# Shaping a nanobody for an RNA polymerase sigma-like factor

How does a protein grip a surface that is both oily and polar? This site on an RNA polymerase sigma-like factor, mostly helices and a connecting loop, mixes aromatic rings with amides and charged groups. A nanobody must cover the nonpolar parts without stranding groups that need hydrogen bonds.

Target sequence: MEKPKKVHYVDNKKFFEEIVAYREKLHQARADGLEDPRIPNYIGECIYKIATKLSTKPCFMNYSYREEMVSDGIENCILYFKDYDPSIGQNPFAYFTQVIYYAFLRRIGKEEKNRYAMYKHFQENIINQHDTNLLRDSDDNHLLPAQMYDNINDFMSRFEKKEEAKKLKRKQAKEGLNQFYEE

Starting nanobody: QVQLVESGGGPVEAGGSLRLSCAASGRTSNIITIAWFRQAPGKEREFLSVLFILIGETSIADSVKGRFTMSRDPAKITVYLQMNGLKPEDTAVYYCAAQVVPDMDTILFGFKFDDWGQGTQVTVSS

Folding the sequences together gives this model.
């Protein structure tokens, strides 16, 4: 008698079988000139479980836009799941986990760029304002301008360093050098 | 852009073994999947195996299951295809291919393998 197997939150074999079954229906509908069939609830449920579970990992769980990350992941999977090629592999769990992971990274990068743009705009508007009353309330322990400026400058400095490093790597690759080391 | 170089091919007698290597260079941090394919003369390219980098899982085509095994060097982007019990019908050019994410700002799509090696010949004599 074999031991009971652990139940993974996504049954990868059934997930694969449902994708194959849907693709057969899709092929037939397109051959008949019909609209694409509805995506089965089971496929959607698998994608939802993967996205929500991945969002709870320590590297993702503390973002204020975690719900947007989950929505992005699900959207990418739904938009492109019809292009999943079962002949490439019978592991849709692994494939869609990767799709969702990179959708999360994309959202994070987008939000950091948006945050940088807002901070840059805020910084420029403070310089151009003639009213300094918010800044002059610095005697108050609730005064955010000084602490807030330090936090903003720290974020902007880190972001700018990351962007400059990306530019340097692209430039080195374009110049035909894989690596370039300072002496 | 990613450059892939296969090695380890050559002549081998039936029943023998070979280990193919695929070394990746360039923007390797963008690689999300690496796969092995083969193409025999007069036949279409055949999928053999795939490695999903993020979760470290592999999948092997049924036609070679039990004989071929895919693995990787965790220290670098180098993958291996261990081929055992080779048969004359395994004679083909073996390719590795990579799927990459082009940029953090770009939506990842599909199973398109963007970068391919030049291939390594495997010839199995009877």
């Amino acid at each position: 008698m074999e031991k009971p197997k652990k139940v993974h939150y996504v049954d990868n074999k059934k997930f694969f079988e449902e994708i194959v079954a849907y693709r057969e229906k899709l092929h037939q509908a397109r051959a008949d000139g019909l609209e694409d069939p509805r995506i089965p609830n089971y496929i959607g449920e698998c994608i939802y479980k993967i996205a929500t579970k991945l969002s709870t990992k320590p590297c993702f769980m503390n973002y204020s836009y975690r719900e947007e990350m989950v929505s992005d992941g699900i959207e990418n999977c739904i938009l492109y799941f019809k292009d999943y090629d079962p002949s490439i592999g019978q592991n849709p769990f692994a494939y869609f986990t990767q799709v969702i992971y990179y959708a999360f990274l994309r959202r994070i990068g987008k939000e950091e760029k948006n945050r940088y743009a807002m901070y840059k705009h805020f910084q420029e508007n403070i310089i151009n304002q003639h009213d300094t009353n918010l800044l002059r309330d610095s005697d108050d322990n609730h005064l955010l301008p000084a602490q807030m400026y330090d936090n903003i400058n720290d974020f902007m400095s880190r972001f700018e360093k990351k962007e400059e490093a990306k530019k340097l790597k692209r430039k080195q690759a374009k110049e035909g050098l894989n690596q370039f080391y300072e002496e | 852009q990613v450059q892939l170089v296969e090695s380890g091919g050559g002549p081998v007698e039936a029943g023998g073994s070979l280990r193919l290597s695929c070394a990746a260079s360039g923007r390797t941090s963008n690689i999300i999947t690496i796969a092995w394919f083969r193409q025999a003369p007069g036949k279409e390219r055949e999928f053999l195996s795939v490695l999903f980098i993020l979760i470290g899982e592999t999948s092997i085509a049924d036609s070679v299951k039990g004989r071929f095994t895919m693995s990787r060097d965790p220290a670098k982007i180098t993958v291996y295809l261990q081929m055992n019990g080779l048969k004359p019908e395994d004679t083909a050019v073996y390719y590795c291919a990579a799927q990459v994410v082009p940029d953090m700002d770009t939506i990842l799509f599909g199973f398109k393998f963007d970068d391919w090696g030049q291939g390594t010949q495997v010839t199995v004599s009877s």

Nothing here is measured: every structure and every effect on binding is a computed prediction. Residues are numbered sequentially along each chain, with no antibody scheme. Each step edits the template, our best nanobody so far. Edited residues are always the nanobody's, and the partners they touch are the target's.

## Step 1

Q: Does the T33A, L54F variant hold the target more tightly?

A: Seemingly not; its predicted grip loosens. In the template, CDR1's Thr33 grazes the target's Gln98, while CDR2's Leu54 packs against Gln98 and Tyr101. The variant finds no reliable placement, so crowding by the new ring is only a guess.

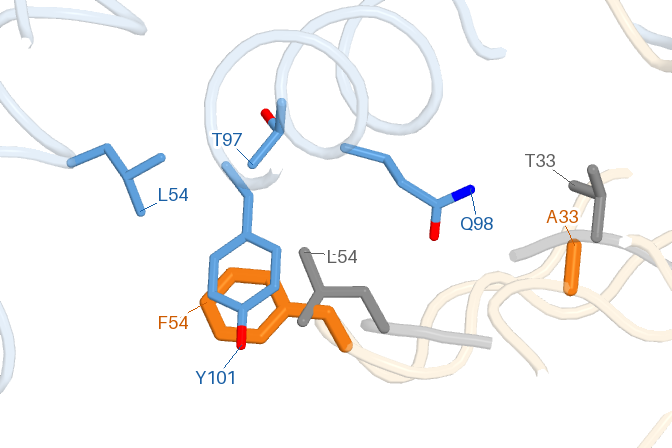
L54F and T33A near target Gln98 and Tyr101, with old side chains gray, new ones orange and target residues blue. Throughout, dashed lines are the polar contacts of just the one model drawn; the discussion ignores those that don't recur across predictions.

## Step 2

Q: Does the L54Y, T106D, F109E, F113N variant bind less well than the template?

A: Yes, far less well in the prediction, with no trustworthy pose. In CDR3, Phe109 normally lies against the target's Tyr80 and Asp83, and Phe113 against Ile88. Polar replacements may forfeit that packing, and Asp83 could repel a glutamate.

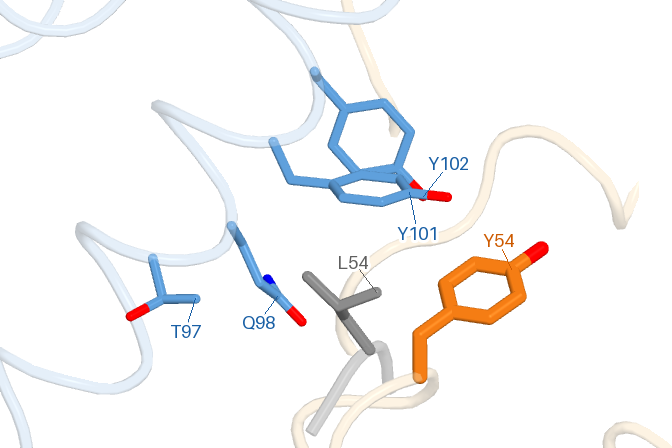
L54Y, laid onto the template's pose, beside target Gln98, Tyr101 and Tyr102.

## Step 3

Q: Is the L54I, I55A, D105N, I107V variant a less or more avid binder?

A: More avid, as computed, and it becomes the template. Ile54 keeps its backbone hydrogen bond to the target's Gln98 and adds packing against Tyr102, while little Ala55 still reaches Ala94. Position 105 gives up a salt bridge to Lys113 and position 107 its contact with Arg106, so better CDR2 fit may outweigh those losses.

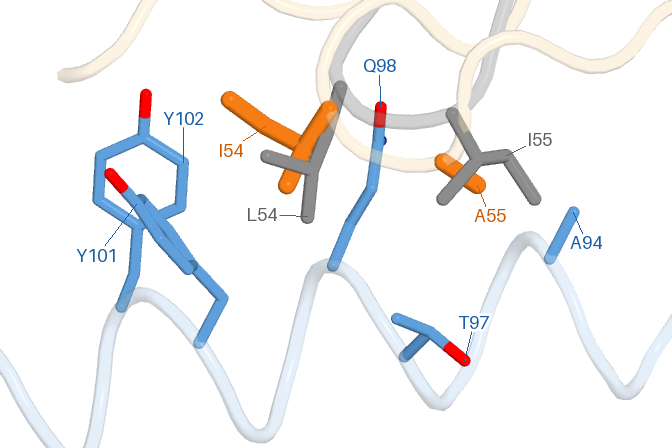
L54I and I55A among target Ala94, Gln98, Tyr101 and Tyr102.

## Step 4

Q: Do T58K and L108F tighten the hold?

A: Seemingly not; the modelled grip stays similar, and the template stands. Position 108 trades the target's Gln98 for Tyr95 and Val99, while position 58 still only brushes Asn91. Elsewhere one hydrogen bond appears and another goes, so the exchanges plausibly cancel.

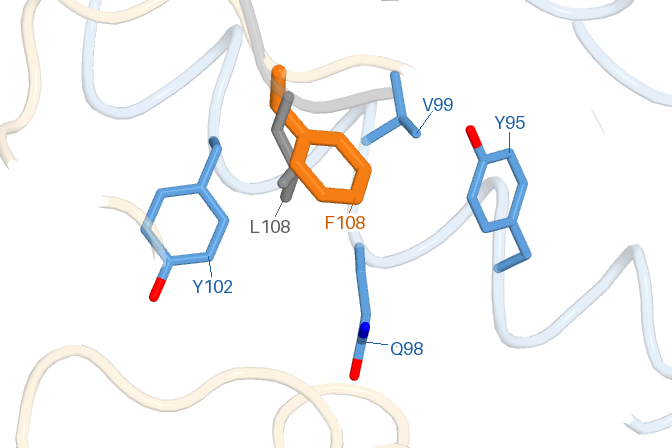
L108F beside target Tyr95, Gln98 and Val99.

## Step 5

Q: Does the I32K, F52Y, V107L, L108V variant bind less well?

A: Yes, less well, by prediction. Positions 32 and 52 keep their partners, but CDR3 rearranges: position 107 moves from the target's Tyr80 to Tyr102 and Arg106, and 108 leaves Gln98. Lysine's charge may sit poorly against Tyr102, though the contacts single out no cause.

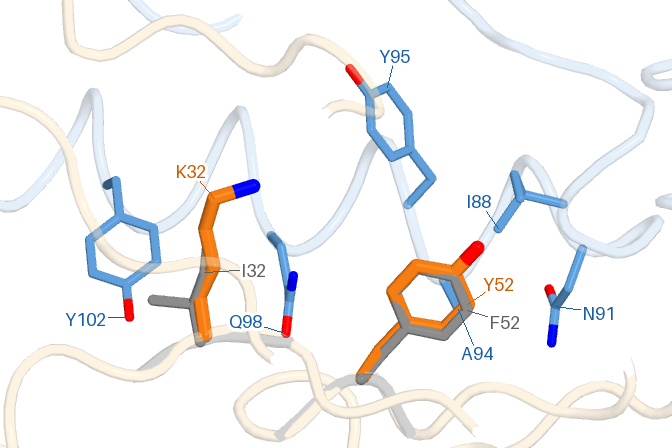
F52Y and I32K near target Ala94, Tyr95, Gln98 and Tyr102.

## Step 6

Q: With F52L and G110F, is binding less or more avid?

A: Far less avid, the model says, and no dependable pose emerges. Phe52 covers the target's Ala94, Tyr95 and Gln98, and Gly110's backbone bonds to Tyr95. Leucine may cover too little, or a ring at 110 may crowd the loop.

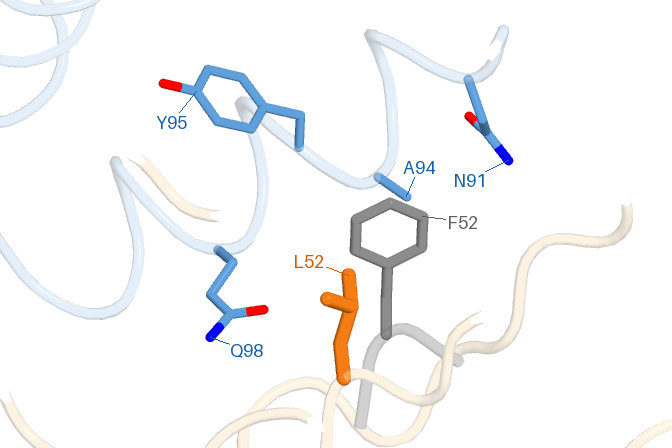
F52L facing target Ala94, Tyr95 and Gln98.

## Step 7

Q: Does the R27F, V107L, F109L, F111E variant hold on more tightly?

A: Seemingly not; its predicted grip loosens sharply, and its placement is uncertain. Two CDR3 rings disappear, including Phe111, which rests on the target's Tyr84, Ile88 and Tyr95. Burying a carboxylate there would probably be costly.

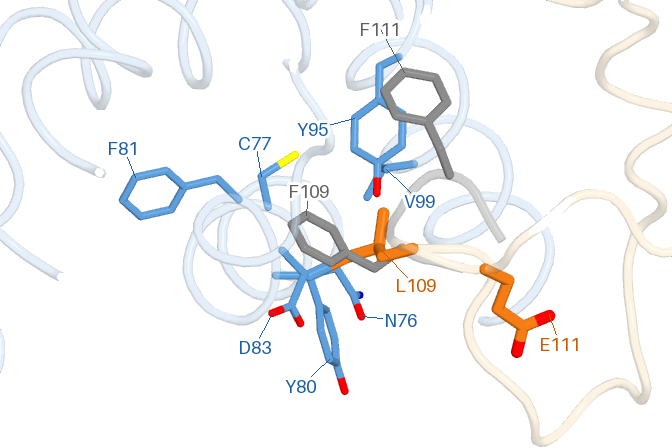
F109L and F111E near target Tyr80, Asp83 and Tyr95.

## Step 8

Q: Do T33N, F52Y, M104I and G110N weaken binding?

A: No, predicted binding improves, and all four enter the template. Where Met104 packs only on the target's Leu105, Ile104 adds Tyr102 and Arg106, with a backbone hydrogen bond to the latter. The backbone bond to Tyr95 passes from position 110 to Phe109, while Asn33 and Tyr52 keep their predecessors' partners. The broader CDR3 contact may explain the gain, though no edit is isolated.

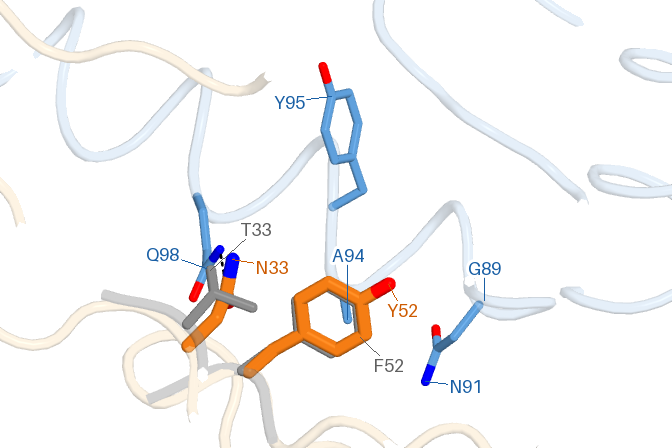
F52Y and T33N near target Ala94, Tyr95 and Gln98.

## Step 9

Q: Would you expect the F109S, N110H variant to bind less or more avidly?

A: Less avidly, as modelled. Phe109 now nestles among the target's Tyr80, Tyr95, Gln98, Val99 and Tyr102; serine keeps the backbone bond but packs only against Tyr80. Position 110 remains marginal, so the missing ring is the likelier cause.

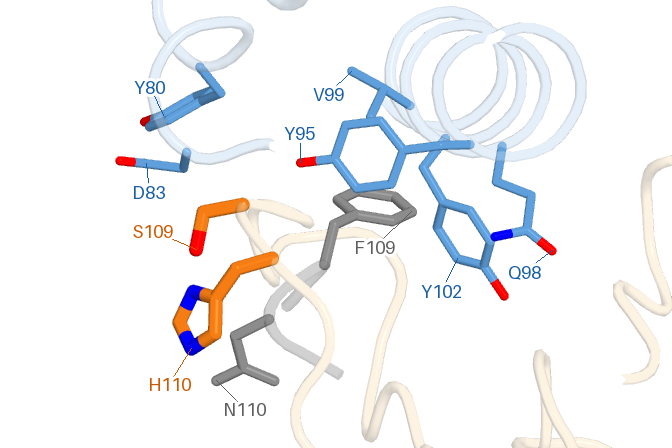
F109S and N110H beside target Tyr80, Asp83, Tyr95 and Tyr102.

## Step 10

Q: Does the I32L, I53V variant grip more tightly?

A: Seemingly yes, by prediction, and it becomes the template. Leu32 keeps the target's Tyr102 and also reaches Gln98, perhaps because it branches farther from the backbone. Val53 preserves the bond to Gln98, which is made through the main chain.

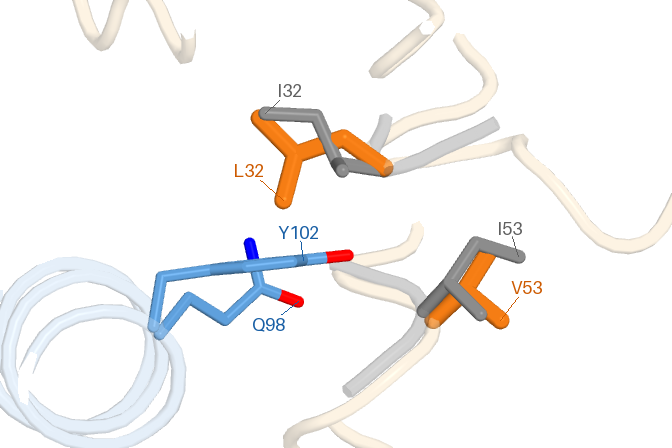
I32L and I53V near target Gln98 and Tyr102.

## Step 11

Q: Does the Y52F, F109I variant bind less well?

A: Yes, far less well in the model. Ile109 retains the backbone bond to the target's Tyr95 but loses the ring's packing, and position 52 slips from Tyr95 toward Asn91. An oily side chain alone appears insufficient at 109, although Y52F may share the blame.

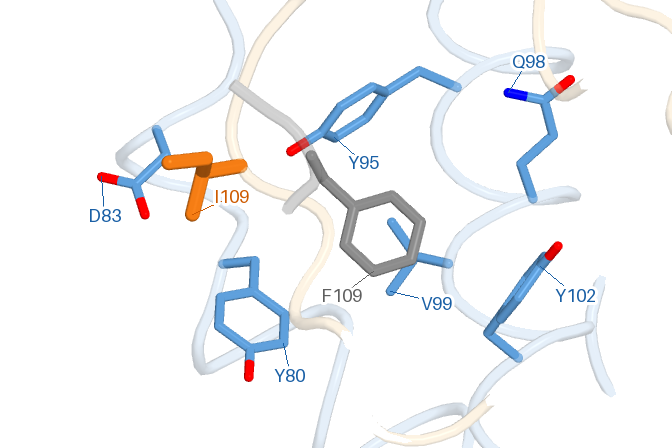
F109I among target Tyr80, Tyr95, Val99 and Tyr102.

## Step 12

Q: Do L32I, V50G, S59H and I104L make binding less or more avid?

A: Far less avid, as computed, with no convincing pose. The edits put at risk Leu32's reach to the target's Gln98, Ser59's bond to the Gln90 backbone and Ile104's fit against Leu105 and Arg106. Which matters most is unresolved.

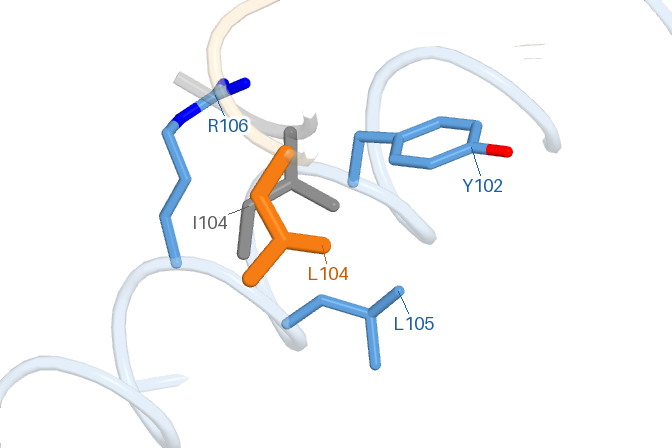
I104L beside target Tyr102, Leu105 and Arg106.

## Step 13

Q: Is the hold tighter with Y52T, A55V, D103A and F111R?

A: Seemingly not; the predicted grip is much looser, and the model cannot place the nanobody reliably. Rings at 52 and 111 both contact the target's Tyr95 in the template. A short threonine and a charged arginine probably cannot supply the same flat surfaces.

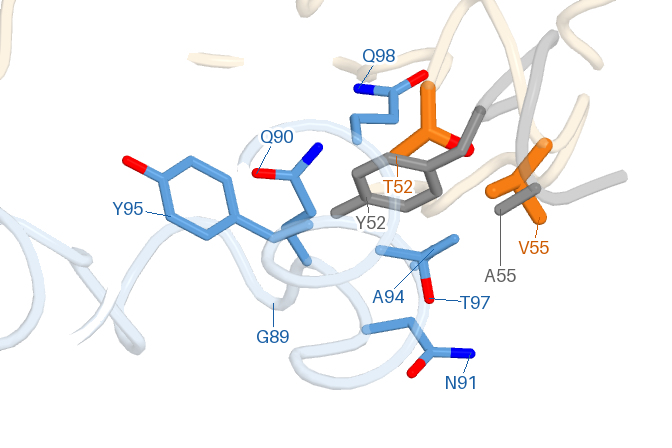
Y52T and A55V near target Ala94, Tyr95 and Thr97.

## Step 14

Q: Does the V50H, A55L, E57Q, S59Q variant bind less well?

A: Yes, predicted binding falls steeply. His50 gains a hydrogen bond to the target's Ile88 backbone, and Leu55 adds Phe93. However, position 57 stops packing on Phe93 and Ala94, and the nanobody's Thr58 loses its bond to Asn91. Extra bulk may disturb CDR2, but the contacts hardly explain so large a drop.

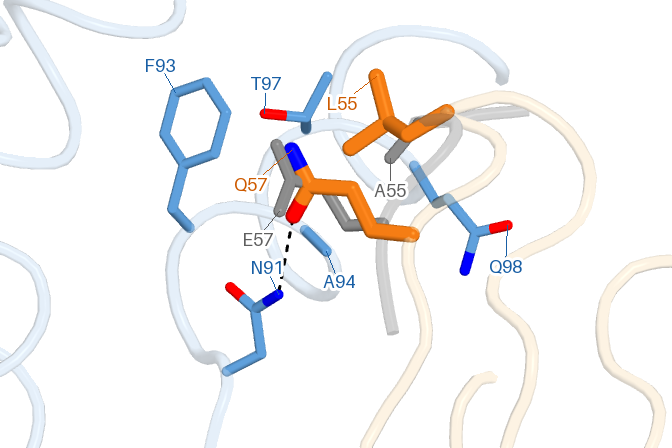
A55L and E57Q beside target Asn91, Phe93 and Ala94.

## Step 15

Q: Is the T106R, F111L variant less or more avid?

A: Less avid, by prediction. Position 106 has no lasting partner before or after. Phe111 spans the target's Tyr84, Asp85, Ile88 and Tyr95, whereas leucine holds none steadily, suggesting that this patch needs the ring's breadth.

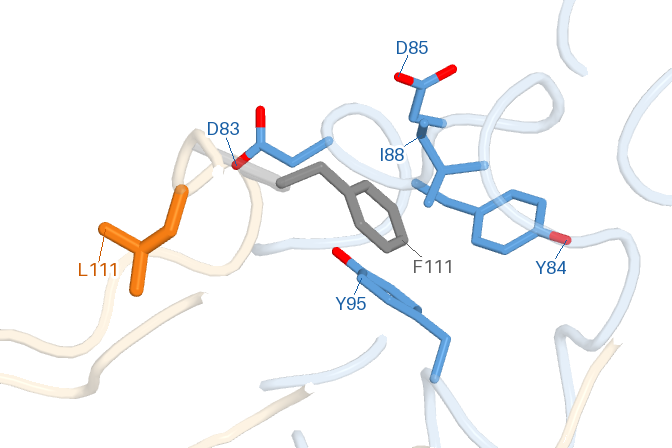
F111L near target Tyr84, Asp85, Ile88 and Tyr95.

## Step 16

Q: Do L32V, V53A, S59D and V107G strengthen the hold?

A: Seemingly not; the computed grip loosens greatly, and the pose shifts. Positions 32 and 53 keep their partners, and Asp59 adds a bond to the target's Asn91 backbone. Yet Gly107 leaves Tyr102 for a backbone bond to Asn76, and CDR2 sheds packing on Phe93, Ala94 and Thr97. New hydrogen bonds apparently cannot repay that loss.

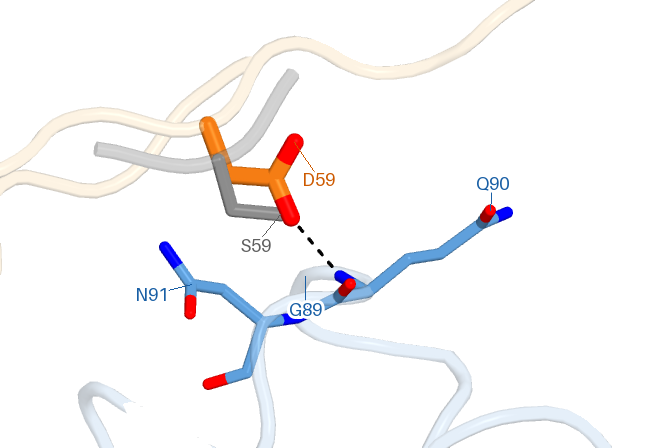
S59D beside target Gly89, Gln90 and Asn91.

## Step 17

Q: Does the L32N, N105A variant bind less well?

A: Yes, less well, as predicted, so the template stays. Asn32 hydrogen-bonds to the target's Gln98 and Tyr102 but stops packing on Gln98, while position 105 still only skims Arg106. An amide pays to shed its water, which may make leucine the better bargain.

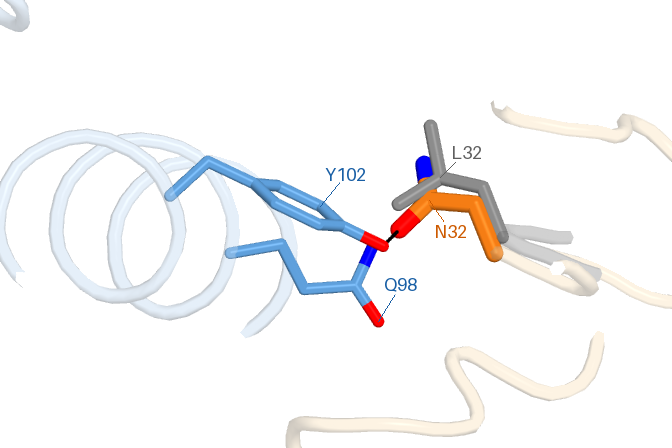
L32N beside target Gln98 and Tyr102.

## What the target wants

The best design comes from step 10 and carries the edits of steps 3 and 8 too. Its predicted binding is far better than the start's, with moderate confidence in the interface.

Final nanobody: QVQLVESGGGPVEAGGSLRLSCAASGRTSNILNIAWFRQAPGKEREFLSVLYVIAGETSIADSVKGRFTMSRDPAKITVYLQMNGLKPEDTAVYYCAAQVVPDINTVLFNFKFDDWGQGTQVTVSS

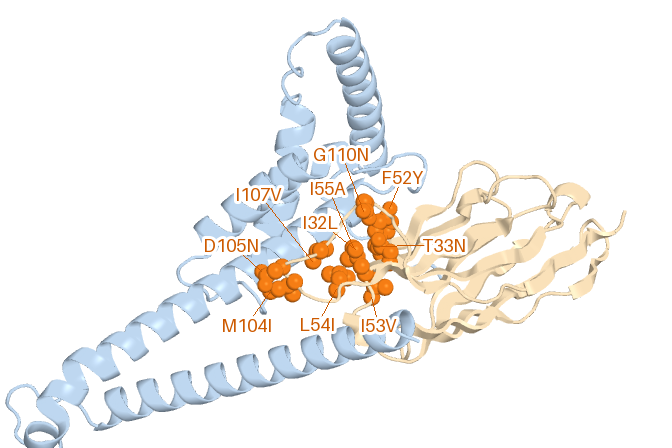
The final complex, target pale blue and nanobody pale orange, with side chains that differ from the start as orange spheres.

The predictions favor aromatic rings at nanobody positions 52, 109 and 111, around the target's Tyr95. They favor aliphatic Leu32, Ile54, Ile104 and Val107 along the helix bearing Gln98, Tyr101, Tyr102 and Leu105, with a small Ala55 against Ala94. Hydrogen bonds complete the fit: the nanobody's Asn33 and its backbone at 53 and 54 engage the target's Gln98, while positions 57 to 59 hold Gln90 and Asn91.

They disfavor replacing those rings with aliphatic, polar or charged groups, adding bulk at 54 or 55, and trading packing for hydrogen bonds. Since every step combines edits, each preference remains an inference.